A phenylalanine sits on a helix of the target, its ring flanked by leucines in a site otherwise rich in acidic residues. The target is a ribosomal-protein-alanine N-acetyltransferase from the Terrabacteria group, possibly just one domain of it, and the binder is a 63-residue minibinder that meets it with two helices. Every structure and every effect on binding described here is predicted by computation, not measured.

Target sequence: MAITIEAVFGNLPVLETERTILRKLQFQDAEDMFLYGSDPEVSRYTTWPPHQSLEGTRRFIETVLNAYEEQKIASWAIEDKHSRKMIGTAGFVNWNTAHSRAELGYALSREFWKRGYMTEIVKRIVDFGFNEMKLVRIEARCHPDNIGSARVMEKSGMQFEGILRKHMYVKGEYQDVKMYSIIHEALDG

Starting binder sequence: MSEEERREMLKWERNMGFRVMMRQYRALKEAPEGDEYARERFEFAREVFLEAKREFEEFMASR

Backbone model:
Amino acid sequence: MAITIEAVFGNLPVLETERTILRKLQFQDAEDMFLYGSDPEVSRYTTWPPHQSLEGTRRFIETVLNAYEEQKIASWAIEDKHSRKMIGTAGFVNWNTAHSRAELGYALSREFWKRGYMTEIVKRIVDFGFNEMKLVRIEARCHPDNIGSARVMEKSGMQFEGILRKHMYVKGEYQDVKMYSIIHEALDG
Amino acid sequence: MSEEERREMLKWERNMGFRVMMRQYRALKEAPEGDEYARERFEFAREVFLEAKREFEEFMASR
Repeated sequence: MAITIEAVFGNLPVLETERTILRKLQFQDAEDMFLYGSDPEVSRYTTWPPHQSLEGTRRFIETVLNAYEEQKIASWAIEDKHSRKMIGTAGFVNWNTAHSRAELGYALSREFWKRGYMTEIVKRIVDFGFNEMKLVRIEARCHPDNIGSARVMEKSGMQFEGILRKHMYVKGEYQDVKMYSIIHEALDG
Repeated sequence: MSEEERREMLKWERNMGFRVMMRQYRALKEAPEGDEYARERFEFAREVFLEAKREFEEFMASR
């Protein structure tokens, strides 16, 4: 029997890293999410526009909460253990169960950039993907100018595979993307 | 959405907008003098709060 989305994401597990807790998003996260999500630098290279209102942020949270209830693939909220603030999101944005591959995505509050947080988180999620989702391949894409994201992927052990020309229609434009991947250890060699 | 649900949503937006604005104001006060980013983040948060406040007041006046 193939692993299904519901079998793994029917009850989103709590994950931990040295400095963070990866948990379900909550309505109480709205203030923290609005602060980083409305920062133009955080959203510069995302598929979503900067959050423009607290109502909009709340509606986004409702969408994620509905995905949890419907046992769909959904993202983790990242909680910083020290400050107890919600500082970003991370997770799988799609999962092709027939081919045992998935793509990860993330966003992090600017306060936490260049401090090793996202690399720490991505490594944990990659481990979950290999061990719990039984993936053979995990992908990540980023805008070619998004140097920070590319560096996170490289530090997390992902390999650059190339530039996909005009691969995504994002914010009114067709954009090139850089493709990175990591292959399950048993198959990488 | 009922009138009561709309009222509670707008009230929540106003109150939360004020909290966000005040967090950014404190961050601006702690930033180095002339920090353009901190000023822009505060001004944006202030605009969000004022719009939320205006929407709430217009809703209450229209009832």

That phenylalanine is target Phe34, and both binder helices touch it. Each mutant is built on the best design so far, called the reference, and compared with it. The starting binder is the first reference.

The first mutant has lysine in place of Glu13, on binder helix 1. The glutamate lies against target Glu55, bringing like charges close together. When the substitution is modeled, the complex is severely destabilized, and the reference stands. The mutant has no reliable docked structure to inspect. Reversing the charge looks helpful with only target Glu55 in view, but target Arg58 is a helical turn away and may repel a lysine.

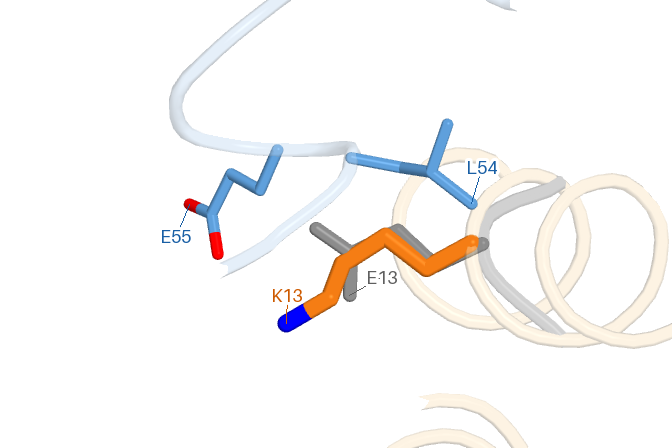
Lysine (orange) in place of binder Glu13 (gray), overlaid on the reference pose, with target Leu54 and Glu55 in blue. Here and below, any dashes link polar atoms that lie close in one sampled model; the text follows the consensus of the predictions, so the two can differ.

Next comes glutamine in place of Arg41, on binder helix 2. The arginine hydrogen-bonds to the backbone of target Leu35 and Ser38 and to the Ser38 side chain, and rests against Asp39. Predicted affinity after this substitution is sharply reduced, so Arg41 stays. No dependable binding arrangement emerges. A shorter, neutral glutamine probably cannot reproduce the arginine's spread of hydrogen bonds.

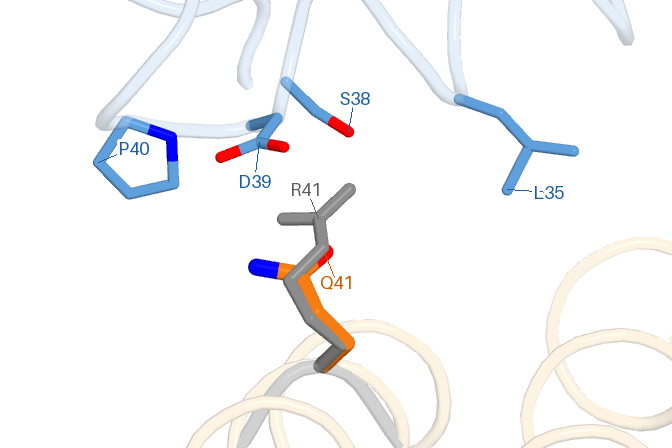
Glutamine in place of binder Arg41, overlaid on the reference pose, with target Leu35, Ser38, Asp39 and Pro40.

Farther along helix 2, lysine goes in place of the binder's Glu55, which has no consistent contact with the target. If this substitution is applied, binding is expected to go up, and the mutant becomes the reference. Binder Lys55 forms a salt bridge with target Glu55, which happens to share its number. Elsewhere, binder Glu13 gains a salt bridge to target Arg58 and binder Met16 reaches target Ala30, while binder Trp12 and Tyr37 stop packing against target Leu54 and Asp39, respectively. The likely benefit is a positive charge facing an acidic edge of the site.

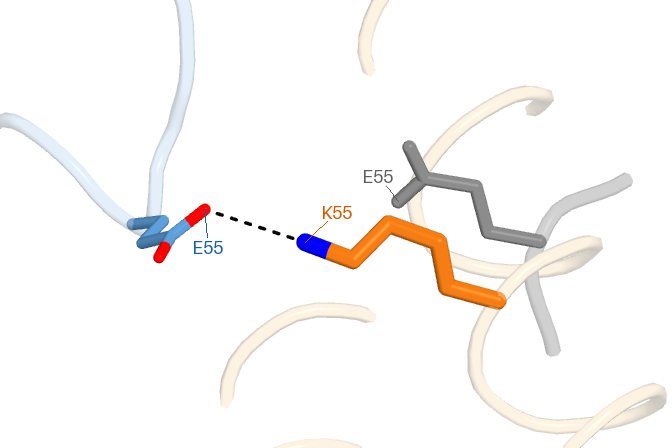
Lysine in place of binder Glu55, with target Glu55.

With Lys55 carried forward, the next mutant has isoleucine in place of Met9, a binder helix 1 residue that leans on target Arg58. When this is modeled, the complex is stabilized, and Ile9 joins the reference. The isoleucine touches the same arginine, and the close like-charge approach between binder Glu13 and target Glu55 disappears. A shorter, less flexible side chain may seat this end of the helix more favorably.

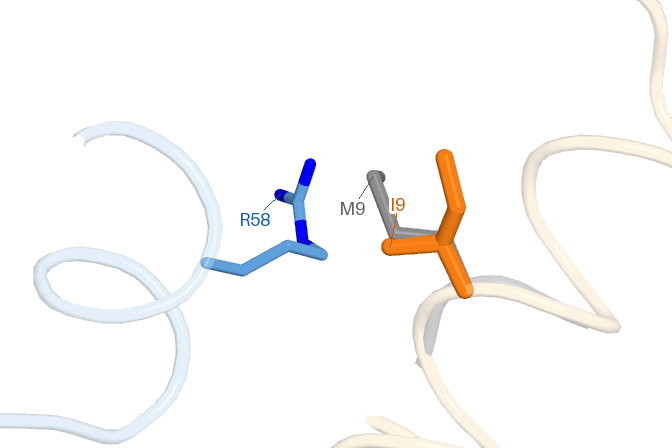
Isoleucine in place of binder Met9, with target Arg58.

Leucine now goes in place of binder Met16, which lies on helix 1 among target Ala30, Glu31 and Leu54. Computed affinity after the substitution is improved, and the reference now carries Ile9, Leu16 and Lys55. Leucine keeps the same neighbors, and binder Val48 comes into contact with target Leu54. The compact side chain plausibly fills this space with less flexibility to lose, letting helix 2 settle against the target.

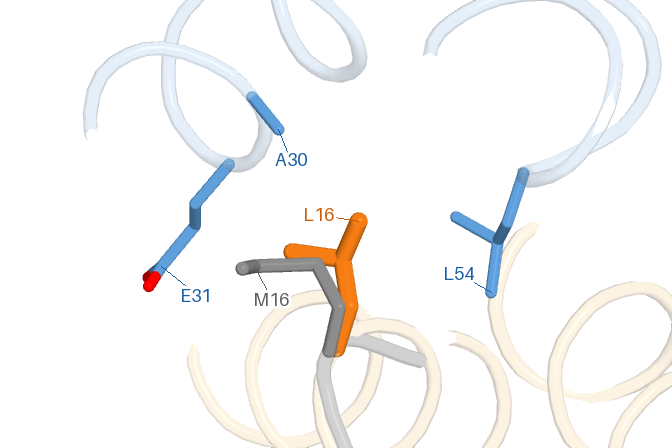
Leucine in place of binder Met16, with target Ala30, Glu31 and Leu54.

On binder helix 2, tyrosine goes in place of Phe44, whose ring lies against target Phe34 and Gln52. With this substitution, binding is predicted to go down, so Phe44 is retained. The tyrosine still meets Phe34 but no longer Gln52, and the salt bridge from binder Lys55 to target Glu55 is lost. Making room for the hydroxyl may nudge helix 2 out of position.

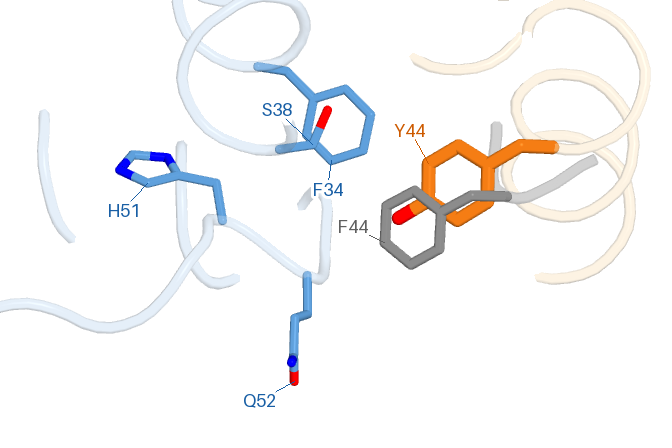
Tyrosine in place of binder Phe44, with target Phe34, Ser38, His51 and Gln52.

The next substitution is isoleucine in place of Val20, on binder helix 1, where the valine nestles among target Glu31, Phe34 and Leu35. In the model, the stability of the complex is essentially unaffected, and the reference keeps valine. Isoleucine touches the same residues. Binder Phe44 picks up target Ser38, while binder Arg23 stops packing against target Glu31. There seems to be room for an extra carbon, but no reward for it.

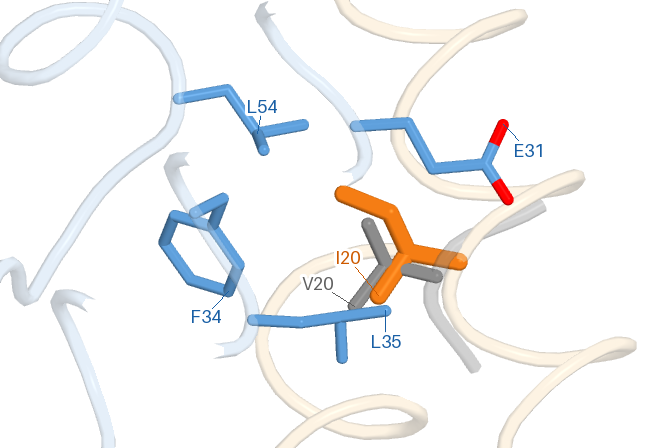
Isoleucine in place of binder Val20, with target Glu31, Phe34, Leu35 and Leu54.

Tyrosine in place of binder Val20 presents an aromatic ring to the valine's partners, target Glu31, Phe34 and Leu35. Predicted affinity is greatly reduced, and Val20 stays. The binder cannot be placed on the target with confidence, so the new contacts are unknown. A reasonable inference is that the ring is too large for the space under helix 1.

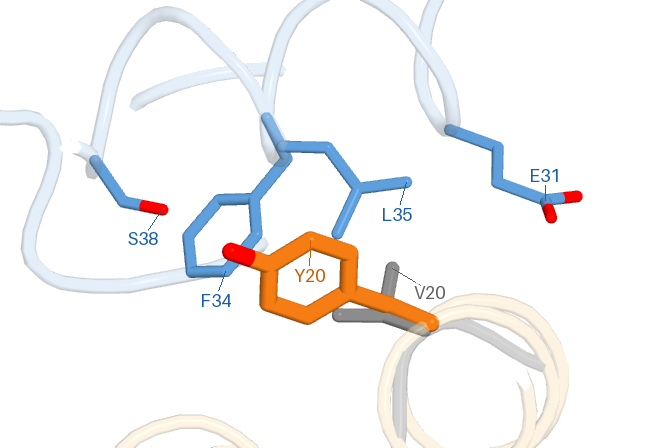
Tyrosine in place of binder Val20, overlaid on the reference pose, with target Glu31, Phe34, Leu35 and Ser38.

Another mutant has tyrosine in place of binder Arg41, the residue that hydrogen-bonds to target Leu35 and Ser38 and lies along Asp39. If this is applied, binding is expected to fall steeply, and the arginine is kept. Tyrosine still bonds to the Leu35 backbone and the Ser38 side chain, but misses the Ser38 backbone and Asp39. Binder Trp12 gains target Phe27, binder Phe44 trades target Gln52 for Ser38, and binder Arg23 loses its packing against target Glu31. Together with the glutamine result, this suggests that the position needs arginine's branched donor group and positive charge beside the aspartate.

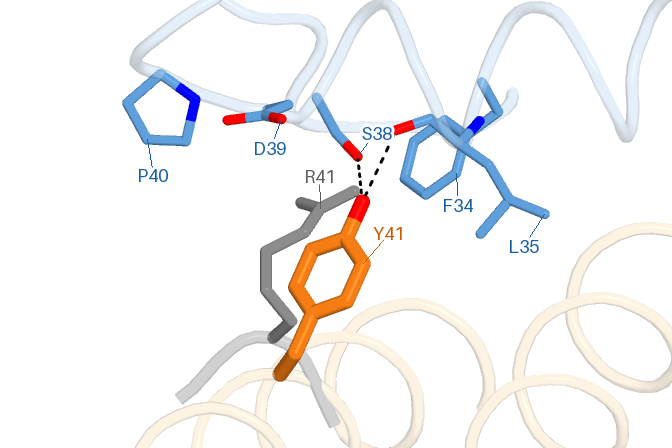
Tyrosine in place of binder Arg41, with target Phe34, Leu35, Ser38, Asp39 and Pro40.

Phenylalanine goes in place of binder Val20, again at the contact with target Glu31, Phe34 and Leu35. The modeled complex is strongly destabilized, and the reference is unchanged. The ring touches those same residues and binder Phe44 gains target Ser38, but binder Arg23 and Gln24 both come away from target Leu35. Bulk probably props up this stretch of helix 1, a reading that fits the results with both tyrosine and isoleucine.

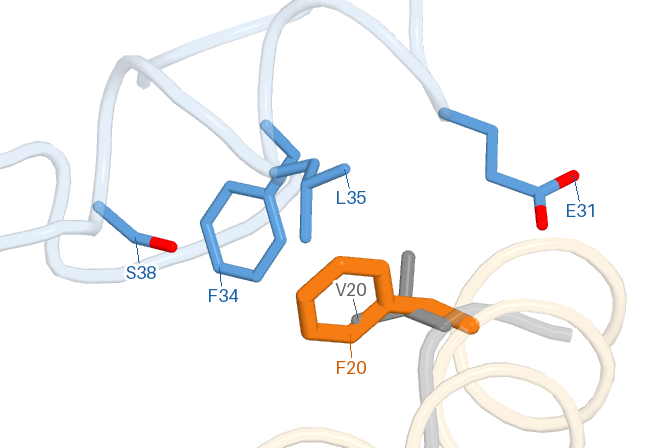
Phenylalanine in place of binder Val20, with target Glu31, Phe34, Leu35 and Ser38.

Serine in place of binder Phe44 puts a small polar group where the ring meets target Phe34 and Gln52. Computed affinity afterward is much lower, so Phe44 remains. Serine makes no lasting contact with the target, and binder Lys55 loses its salt bridge to target Glu55. Since tyrosine retains some packing here and costs less, the ring likely supplies an important contact and helps align helix 2.

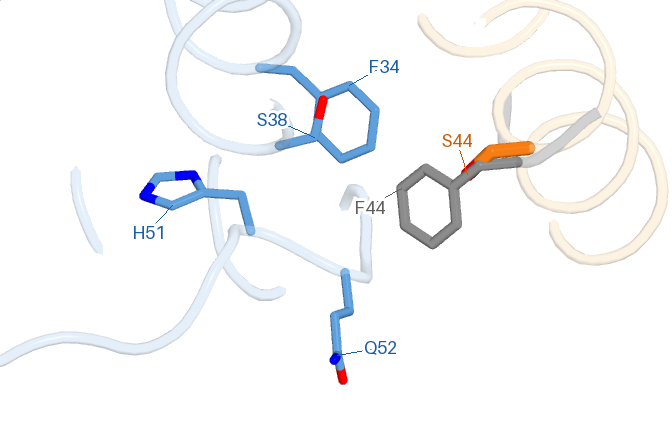
Serine in place of binder Phe44, with target Phe34, Ser38, His51 and Gln52.

Next is lysine in place of Met22, a binder helix 1 residue with no regular partner on the target. With this substitution, binding is predicted to stay about flat, and it is not carried forward. Lysine finds no partner either, although binder Trp12 gains a contact with target Phe27. The position presumably lies too far from the interface for its charge to matter.

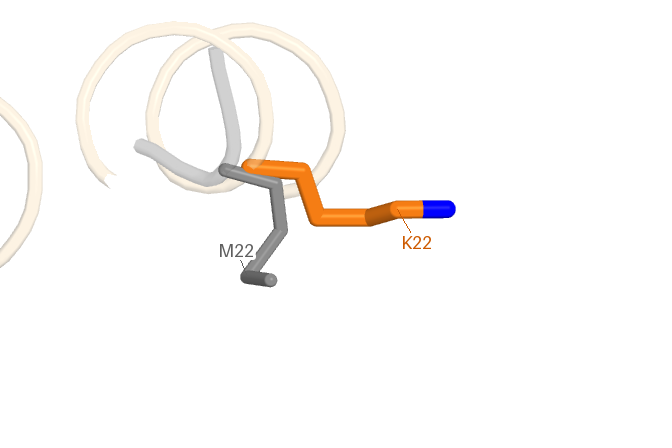
Lysine in place of binder Met22, with no target residue near enough to draw.

On the same helix, tyrosine goes in place of binder Phe18, which does not consistently touch the target. When it is modeled, the complex is about as stable as before, and the reference keeps Phe18. The tyrosine also stays clear of the target, so its hydroxyl apparently has nothing there to bond with or disturb.

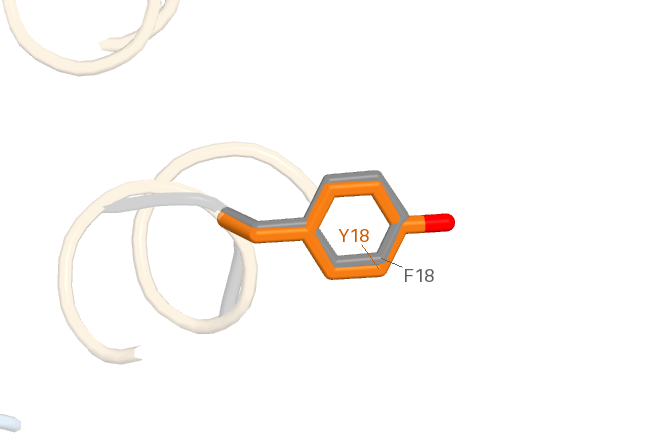
Tyrosine in place of binder Phe18, with no target residue within drawing range.

Arginine goes in place of Tyr37 on binder helix 2. The tyrosine hydrogen-bonds to target Asp39 and Arg110 and rests against target Glu41 and Arg110. Predicted affinity after the substitution is essentially unchanged, and Tyr37 stays. The new arginine forms a salt bridge with Asp39 but sits near the positive Arg110, and binder Arg23 no longer packs against target Glu31. The added attraction may simply offset the repulsion and the lost tyrosine contacts.

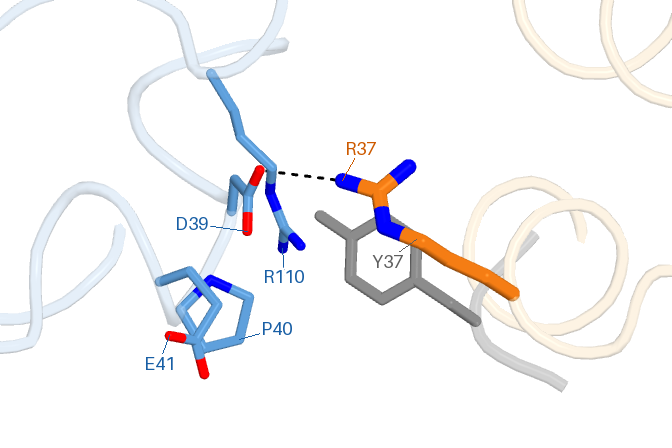
Arginine in place of binder Tyr37, with target Asp39, Pro40, Glu41 and Arg110.

The next mutant has phenylalanine in place of binder Leu16, which fits among target Ala30, Glu31 and Leu54. If this is applied, binding is expected to drop sharply, so leucine is retained. The prediction settles on no trustworthy complex. Methionine and leucine both fit here, which suggests that the space accepts an aliphatic chain but not a broad, rigid ring.

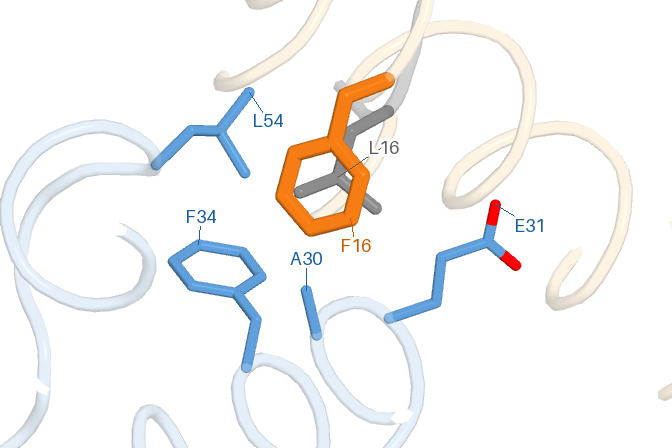
Phenylalanine in place of binder Leu16, overlaid on the reference pose, with target Ala30, Glu31, Phe34 and Leu54.

Aspartate goes in place of binder Glu13, which in this reference lies along target Leu54 and Glu55 and forms a salt bridge with Arg58. When modeled, the complex is destabilized, and Glu13 stays. Aspartate preserves the salt bridge and the Leu54 contact but leaves target Glu55, which also loses its bridge to binder Lys55. With the charge unchanged, glutamate's extra length seems to be what helps hold this end of the interface together.

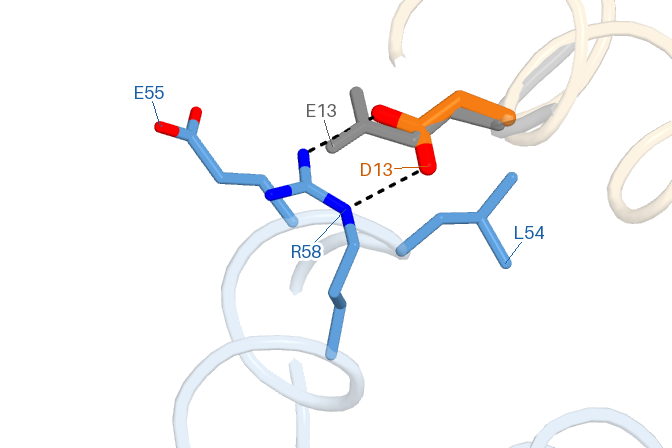
Aspartate in place of binder Glu13, with target Leu54, Glu55 and Arg58.

Valine goes in place of Gln24, a binder helix 1 residue that rests on target Leu35. Computed affinity is about the same afterward, and the reference keeps glutamine. Valine only grazes the leucine, so this peripheral contact probably contributes little.

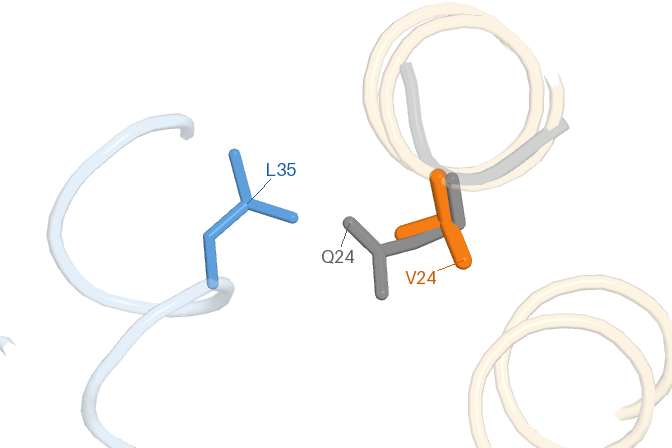
Valine in place of binder Gln24, with target Leu35.

Lysine in place of binder Glu13 comes up again, now alongside Ile9, Leu16 and Lys55, with the glutamate touching target Leu54 and Glu55 and paired with Arg58. With this substitution, binding is predicted to go far down, and the reference stands. Once more there is no reliable docked structure. Aspartate keeps the charge and costs less, which supports the inference that lysine turns an attraction to Arg58 into a repulsion.

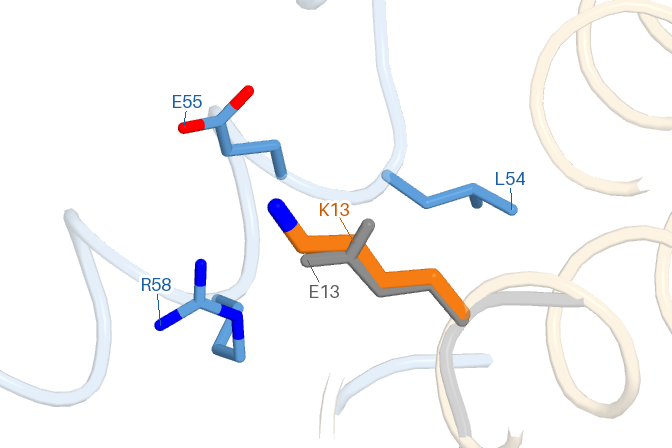
Lysine in place of binder Glu13, overlaid on the reference pose, with target Leu54, Glu55 and Arg58.

The best design overall has isoleucine in place of Met9, leucine in place of Met16 and lysine in place of the binder's Glu55. Its predicted binding is far better than that of the starting binder, and its interface is modeled with confidence.

Final binder sequence: MSEEERREILKWERNLGFRVMMRQYRALKEAPEGDEYARERFEFAREVFLEAKRKFEEFMASR

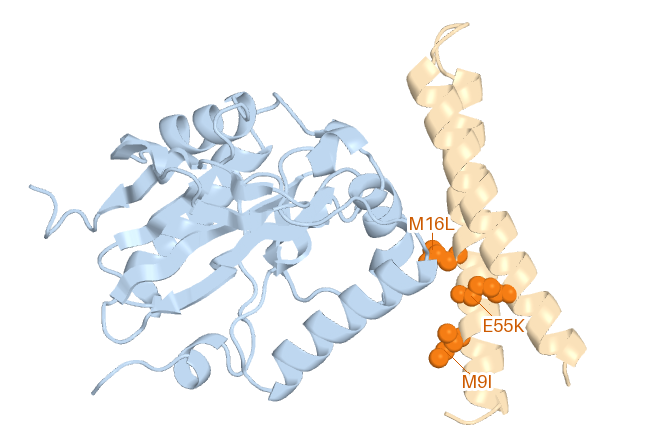
The whole final complex, with the target pale blue, the binder pale orange and the substituted binder side chains Ile9, Leu16 and Lys55 as orange spheres.

For this target, the predictions favor a closely fitted nonpolar center over target Ala30, Phe34, Leu35 and Leu54. On the binder, that means leucine at position 16, valine or isoleucine at 20, and phenylalanine at 44. Isoleucine is preferred to methionine at 9, against target Arg58. Binder Trp12 and Val48 add packing, and binder Arg19 and Arg23 pair with the acidic patch at target Glu31 and Asp32, though no mutant tests their importance.

Around that center, the predictions favor long charged side chains on the binder: glutamate at 13 for target Arg58, arginine at 41 for target Leu35, Ser38 and Asp39, and lysine at 55 for target Glu55. Binder positions 18, 22, 24 and 37 each tolerate the one alternative tried. The choices predicted to weaken binding are aromatic rings at 16 or 20, tyrosine and especially serine at 44, glutamine or tyrosine at 41, and at 13 a shorter acid or, far more so, a positive charge.